Target, 50S ribosomal protein L17 from the unclassified Parcubacteria group: MRHRRAKFTLSRTPAERRALARKLGIALITHGKIATTPARAQFVRQFVEPLVTTAKANTLTSRRRLIAALGNRQAAALLLKRADAYRSRPGGYTRMTRLPTHRSGDHAPQVLIEFV

Starting antibody Fv, with its heavy chain (HC) and light chain (LC) each numbered sequentially: VH: DVQLQESGPSLVKPSQTLSLTCSVTGDSVSSGLWSWIRKFPGNRLEYMGYVNSDGRAYYNPSLKSRISITRDTSKNQYYLDLNSVTTEDTATYYCANDFSEYWGQGTLVTVSA VL: DIVLTQSPATLSVTPGNSVSLSCRASQSVLDSLHWYQQKSHESPRLLIKFATQSYSGIPSRFSGSGSGTDFTLSINSVETEDFGMYFCQQFFTNTDTFGGGTKLEIK

Structure prediction before any mutation:
Amino acid sequence: MRHRRAKFTLSRTPAERRALARKLGIALITHGKIATTPARAQFVRQFVEPLVTTAKANTLTSRRRLIAALGNRQAAALLLKRADAYRSRPGGYTRMTRLPTHRSGDHAPQVLIEFV
Amino acid sequence: DVQLQESGPSLVKPSQTLSLTCSVTGDSVSSGLWSWIRKFPGNRLEYMGYVNSDGRAYYNPSLKSRISITRDTSKNQYYLDLNSVTTEDTATYYCANDFSEYWGQGTLVTVSA
Amino acid sequence: DIVLTQSPATLSVTPGNSVSLSCRASQSVLDSLHWYQQKSHESPRLLIKFATQSYSGIPSRFSGSGSGTDFTLSINSVETEDFGMYFCQQFFTNTDTFGGGTKLEIK
């Protein structure tokens, strides 16, 4: 079987990948939505969706795991409050919507990723 | 610079519904958490609840049979409805954002016959 | 419910002296605690985030310490503009709670 796809390696090193995941994840959690490239949107979704599941447990252990993963105490606290709204939802806490293709200066494709 | 402003009646009769509006500028009510907090005479603060960016709400269990928090993203406003009020609901009501970083100026609501 | 107990209820101080205000939680809230100042006829003003982080624009004479259950707000060299009410707030649970406040007044 083929190995997992390389499209989730947006940076070369594990430390660089972790920093990017934290940056995008914190932005998504803080603002509820972000506009970014399709690859980055998929990357941050893979990072954030398991954290929502962890947050739903709402224990001291889950809070510590969120703080460790995000490196940001305010973002962890925000995610814990948001996760209460998903208590009866088993998954799929985010959605991706394709934005209009034109953008001043670069025409790069853009995706909106947001909490449902 | 986020600004929040409460509006609504200053006097409500017992058994009626208290309805307040929070108008938000500098941020969108479609993002983050938007809460109501009240301060009773004697300086006791009570967290009433919040509405999430997706329109779902959380309510303090002490209030949950009487309270509703909703939002209107087109007006960038969110609302408090508190049913069946008594004189014990007399308080200054504040709207506030995520973890109470920004507060409105507060509005005193008196419940009196 | 997590009860926050603030002490003392009232603290009288001569301007220029330093003070410490206490907030104690009935169970651990980790660092999920904020400190506020509220003067008469004003809304609360955030001073300290997450027990120890000074909020933007807050004078350096304000500092926070502690974690878990015991928290302290310190004010070095109190100024006349500092008199008023001080509250702690926990947001460890979905239902936030507030301390009863400490009134800082001129001696």

All structures and binding outcomes described here are computational predictions, and none has been measured.

## Variant 1

Predicted affinity increases with HC S30D, in CDR-H1. The original serine has no consistent contact with the target, whereas the aspartate just reaches target H31 and K33. The contact is light, but a negative charge near a lysine plausibly adds electrostatic attraction. The variant becomes the current lead.

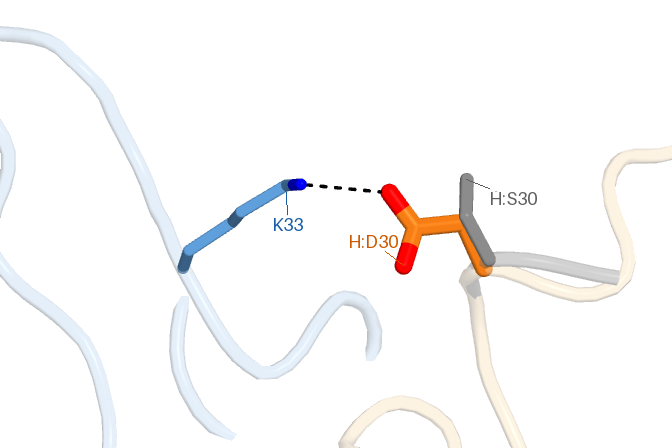
HC S30D beside target K33, with the old side chain in gray, the new one in orange and the target in blue. Only one of the repeated predictions is pictured each time, with dashes for its possible hydrogen bonds; a bond that most other predictions lack is treated as absent in the text.

## Variant 2

HC F99H, in CDR-H3, is predicted to be highly damaging. The phenylalanine lies against Q74, A77, L78 and K81 on a helical face of the target, where alanine, leucine and the aliphatic parts of the longer side chains offer a nonpolar surface. With histidine, the complex cannot be modelled reliably. The more polar ring probably suits this surface poorly, and the change is dropped.

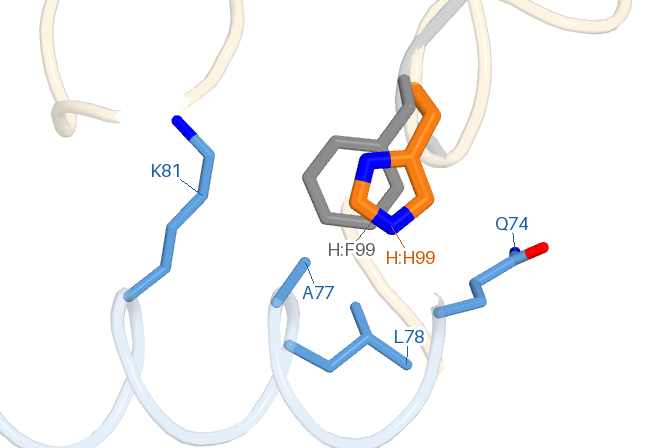
HC F99H with target Q74, A77, L78 and K81.

## Variant 3

Predicted affinity decreases sharply with LC N94D, in CDR-L3. The asparagine rests against target D84, hydrogen bonds to it, and makes a backbone hydrogen bond with target K81. The variant yields no dependable binding arrangement. Aspartate has nearly the same shape, but it lacks the amide donor and would put a negative charge next to D84, which likely explains the loss. LC N94 stays.

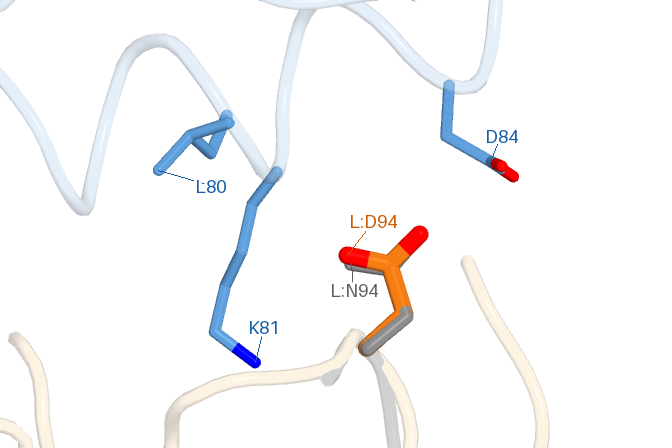
LC N94D with target L80, K81 and D84.

## Variant 4

Together, HC F99L in CDR-H3 and LC S28T in CDR-L1 are predicted to be strongly advantageous. The leucine covers the same target residues as the phenylalanine: Q74, A77, L78 and K81. The threonine meets target L60, with which the serine had no lasting contact. Elsewhere, HC G32 gains a backbone-to-backbone hydrogen bond with target H31, LC K49 gains a hydrogen bond to target Q74, and HC R56 comes close to the like charge of target R89.

A smaller, more flexible nonpolar residue at HC 99 may let the surrounding loops settle closer, and the threonine adds a methyl group beside a leucine. This variant alone cannot separate the two effects. Both changes enter the current lead.

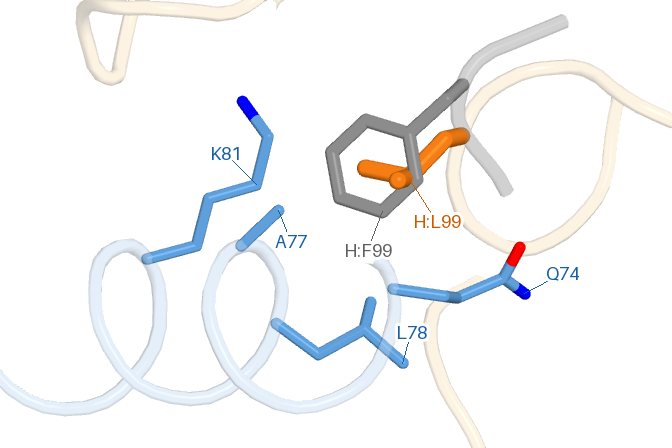
HC F99L with target Q74, A77, L78 and K81.

## Variant 5

HC L99V is predicted to be very harmful. The valine keeps none of the leucine's contacts with target Q74, A77, L78 and K81. In CDR-H2, HC N52 also loses its hydrogen bond to target R82, HC D54 loses its salt bridge to the same arginine, and HC R56 is no longer near target R89. Valine is shorter and branches close to the backbone, so the position appears to need reach as well as nonpolar character. The leucine is retained.

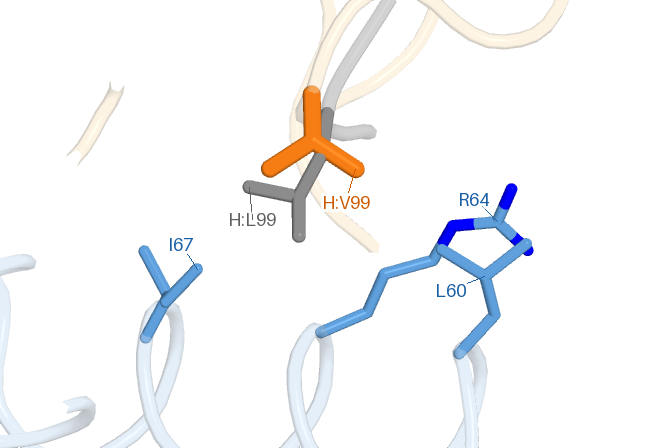
HC L99V, with the earlier binder overlaid on the new pose, and target L60, R64 and I67.

## Variant 6

Combining HC S31D in CDR-H1 with HC S53F in CDR-H2 gives a large decrease in predicted affinity. The aspartate still lies against target H31 but lacks the serine's hydrogen bond to it. The phenylalanine replaces a hydrogen bond to target R82 with packing against target G32, R82 and F115.

HC D98 gains contact with target L78, but the HC D54 salt bridge to target R82 and a backbone hydrogen bond between HC G32 and target T30 disappear. HC R56 again leaves the vicinity of target R89. The added packing apparently fails to repay the lost polar bonds, although neither change can be blamed individually. Both are discarded.

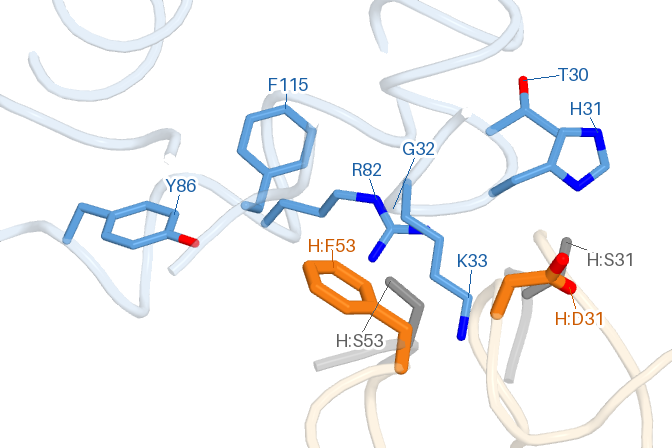
HC S31D/S53F with target residues including H31, G32, R82 and F115.

## Variant 7

HC R56E, in CDR-H2, is predicted to be tolerated, with essentially no change in affinity. The arginine hydrogen bonds to the backbone of target V116 but sits near the positive charge of target R89. The glutamate makes no persistent contact, and the antibody docks differently. Removing a repulsion may offset losing a hydrogen bond, but the altered docking makes that reading uncertain. The current lead keeps its arginine.

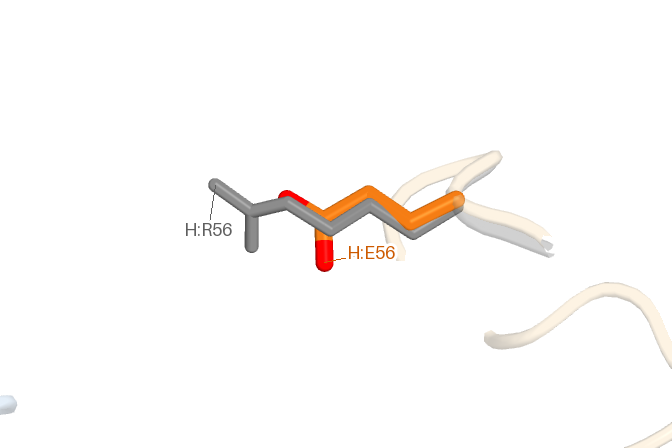
HC R56E, with no target residue close enough to be drawn.

## Variant 8

Predicted affinity decreases steeply with LC F91N, in CDR-L3. The phenylalanine sits against target A77, and with asparagine no credible complex emerges. An alanine leaves room on a helix surface for a large nonpolar partner, a role that a small polar amide probably cannot fill. The ring may also support the neighbouring loops, and it is kept.

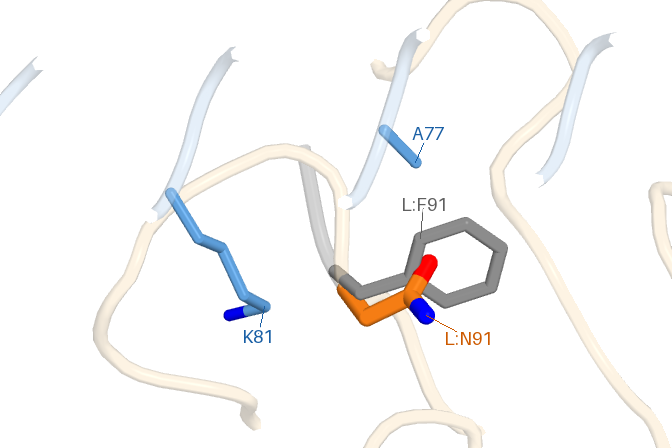
LC F91N with target A77 and K81.

## Variant 9

The pairing of HC N52Y in CDR-H2 with LC D31R in CDR-L1 is predicted to be severely damaging. In the current lead, HC N52 hydrogen bonds to target R82, while LC D31 lies against target R73 and forms a salt bridge with it. The variant's placement on the target is too uncertain to assign contacts. The charge reversal would set two arginines against each other, and the tyrosine may crowd R82. Either could account for the result, and neither is adopted.

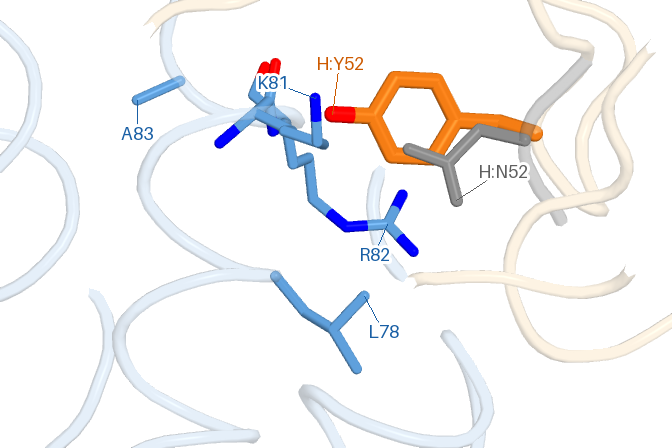
HC N52Y with target L78, K81, R82 and A83.

## Variant 10

LC Q53E, in CDR-L2, is predicted to be harmless but brings no clear gain. The glutamine only grazes target R73, whereas the glutamate forms a salt bridge with it. Since LC D31 already pairs with this arginine in the current lead, a second acidic partner may add little beyond the cost of shedding its bound water. The change is not carried forward.

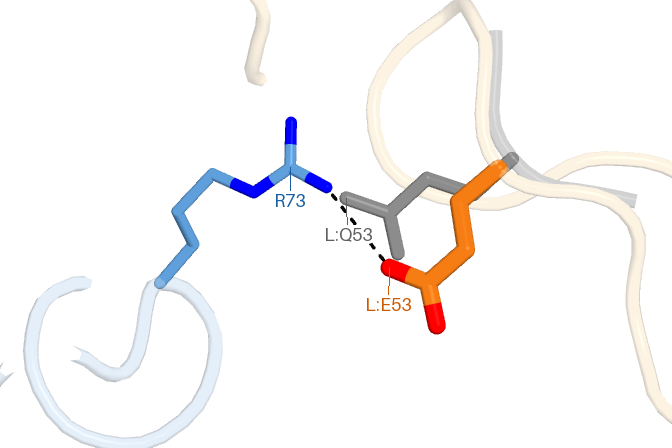
LC Q53E with target R73.

## Variant 11

HC R56W causes a large decrease in predicted affinity. Both the hydrogen bond to the target V116 backbone and the close approach to target R89 are gone, and the tryptophan finds no stable partner. The antibody moves on the target, and HC N52 loses its hydrogen bond to target R82. Glutamate was predicted to be tolerated despite giving up the same arginine contacts, so their loss is an incomplete explanation. A bulky, rigid ring may fit this edge less well than a flexible polar side chain. The current lead is unchanged.

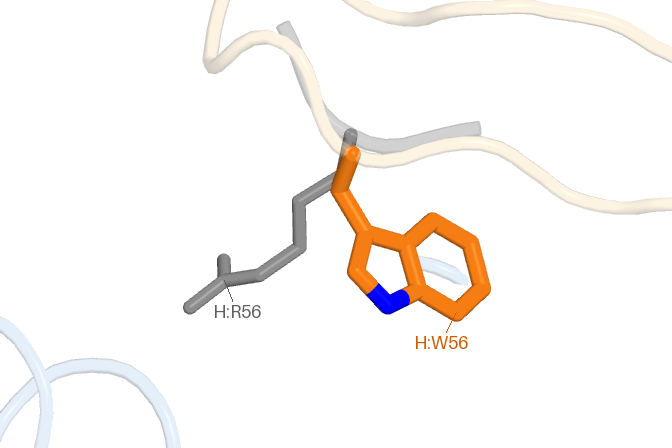
HC R56W, with no target residue near enough to be shown.

## Variant 12

LC F92D, in CDR-L3, is predicted to be very harmful. The phenylalanine covers target L60 and R63 and makes a backbone hydrogen bond with R63. With aspartate, the prediction does not settle on a trustworthy complex. An acid might seem a natural partner for R63, but the result suggests that this site depends on nonpolar contact with the leucine and the arginine's stem. LC F92 remains.

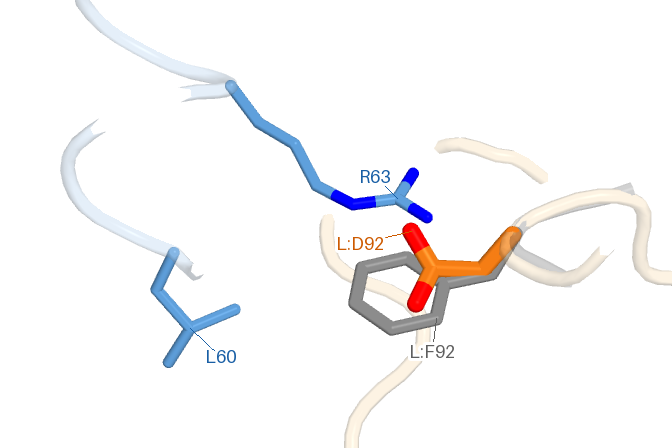
LC F92D with target L60 and R63.

## Variant 13

Predicted affinity decreases greatly when HC S53V is combined with LC F92W. The valine loses the serine's hydrogen bond to target R82, and the tryptophan does not maintain the phenylalanine's contacts with target L60 and R63.

The antibody is displaced, so that target R63 now forms a salt bridge with LC D31 and a hydrogen bond with LC S32. Meanwhile, HC S31 and HC G32 lose their hydrogen bonds to target H31 and T30, respectively, and HC L33 separates from target L78. The larger ring may not fit, or the missing hydroxyl may loosen the heavy chain, but the variant cannot distinguish these causes. Neither change is kept.

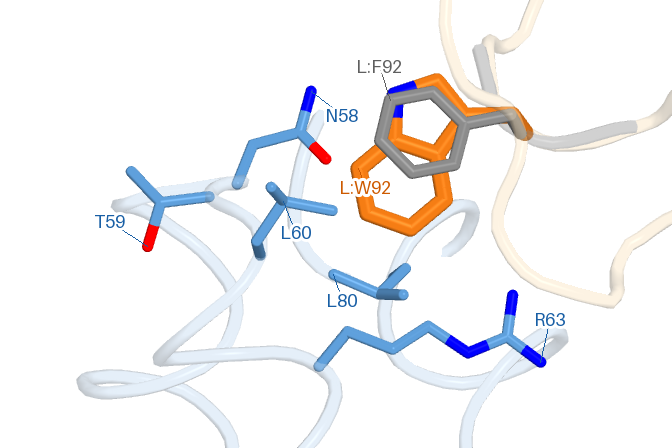
LC F92W with target residues including L60, R63 and L80.

## Variant 14

HC D54S, in CDR-H2, is predicted to be helpful. The aspartate's salt bridge with target R82 gives way to two hydrogen bonds from the serine, one to R82 and one to the backbone of target F115. The hydrogen bonds from HC N52 to target R82 and from HC G32 to target T30 are lost.

The contacts alone do not make the gain obvious. A small neutral hydroxyl is easier to bury than a carboxylate and can donate to a backbone carbonyl, which may suit the space between R82 and F115. This variant becomes the current lead.

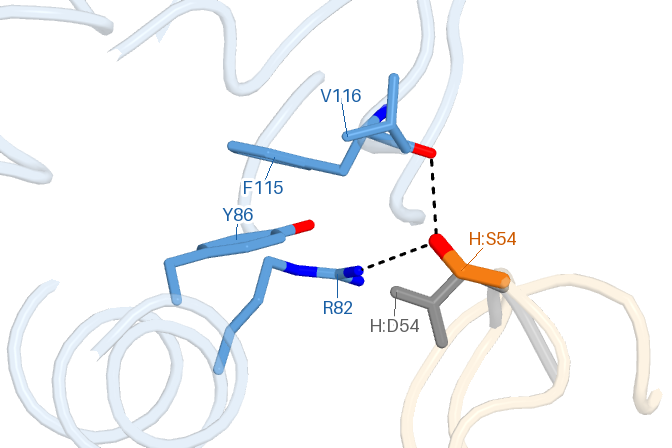
HC D54S with target R82, Y86, F115 and V116.

## Variant 15

Predicted affinity is about the same with HC N52L. The asparagine by now only brushes target R82, while the leucine packs against it. HC R56 gains contact with target A85, Y86 and V116, but HC S54 loses both of its hydrogen bonds, and LC N94 loses its hydrogen bond to target D84. The new packing and the lost polar bonds appear to cancel, and the asparagine is retained.

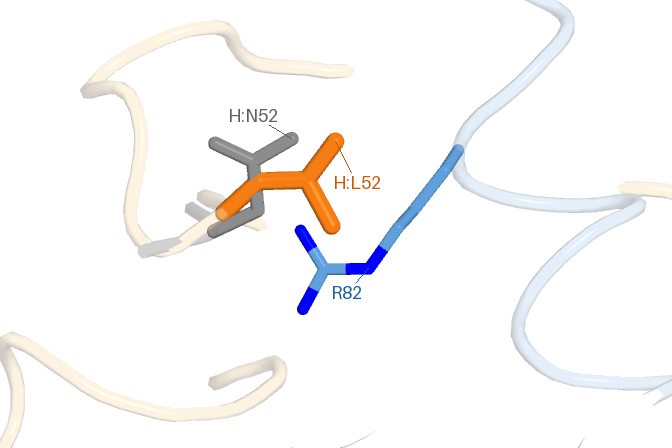
HC N52L with target R82.

## Variant 16

The reversion LC T28S is predicted to be tolerated, leaving affinity roughly level. The threonine rests on target L60, whereas the serine is only at the edge of contact. The methyl group therefore seems to contribute little. This points to HC F99L as the main source of the predicted gain in variant 4, although the reversion is made in a later background. The threonine stays.

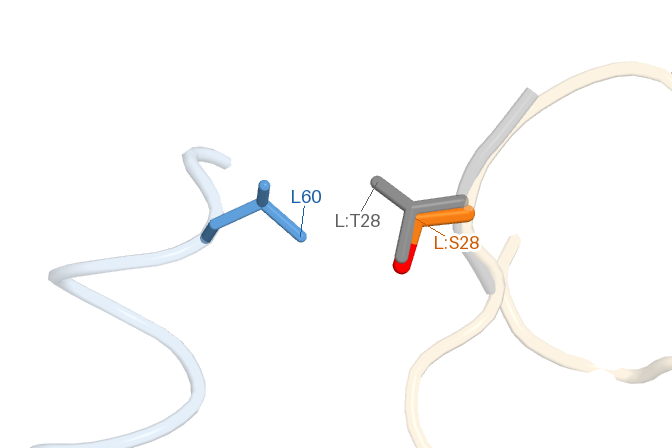
LC T28S with target L60.

## What the predictions favor

The best design carries HC S30D/D54S/F99L and LC S28T. Its interface is modelled with confidence, and its predicted affinity is far higher than that of the starting antibody.

Final sequence: VH: DVQLQESGPSLVKPSQTLSLTCSVTGDSVDSGLWSWIRKFPGNRLEYMGYVNSSGRAYYNPSLKSRISITRDTSKNQYYLDLNSVTTEDTATYYCANDLSEYWGQGTLVTVSA VL: DIVLTQSPATLSVTPGNSVSLSCRASQTVLDSLHWYQQKSHESPRLLIKFATQSYSGIPSRFSGSGSGTDFTLSINSVETEDFGMYFCQQFFTNTDTFGGGTKLEIK

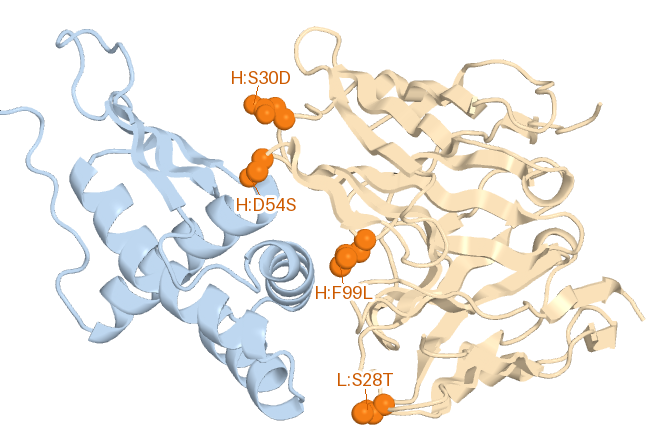
The final complex, with the target in pale blue, the binder in pale orange and the side chains that differ from the start as orange spheres.

The predictions favor nonpolar side chains of the right size over the target's helical face at Q74, A77, L78 and K81. Leucine is the best of the residues tried at HC 99, supported by HC L33, HC Y50 and LC F91. A second patch, target L60 and R63, is covered by LC L30 and LC F92, while LC F50 lies against target R73 and Q74.

Around this core, the modelled interface pairs acids with target bases: HC D30 with K33, now a full salt bridge, LC D31 with R73, and LC D96 with K81. Other sites favor neutral hydrogen-bonding groups: HC S31 at target H31, HC S53 and HC S54 at target R82, and LC N94 at target D84. More acid is not always predicted to help, since serine outperforms aspartate at HC 54 and glutamate adds nothing clear at LC 53.

The predictions argue against histidine or valine at HC 99, small polar or acidic replacements for LC F91 and LC F92, an acid facing target D84, and tryptophan at HC 56. Replacing HC S31 or HC S53, placing tyrosine at HC 52, reversing the charge of LC D31 and enlarging LC F92 also look unfavorable, though these changes were tested only in pairs.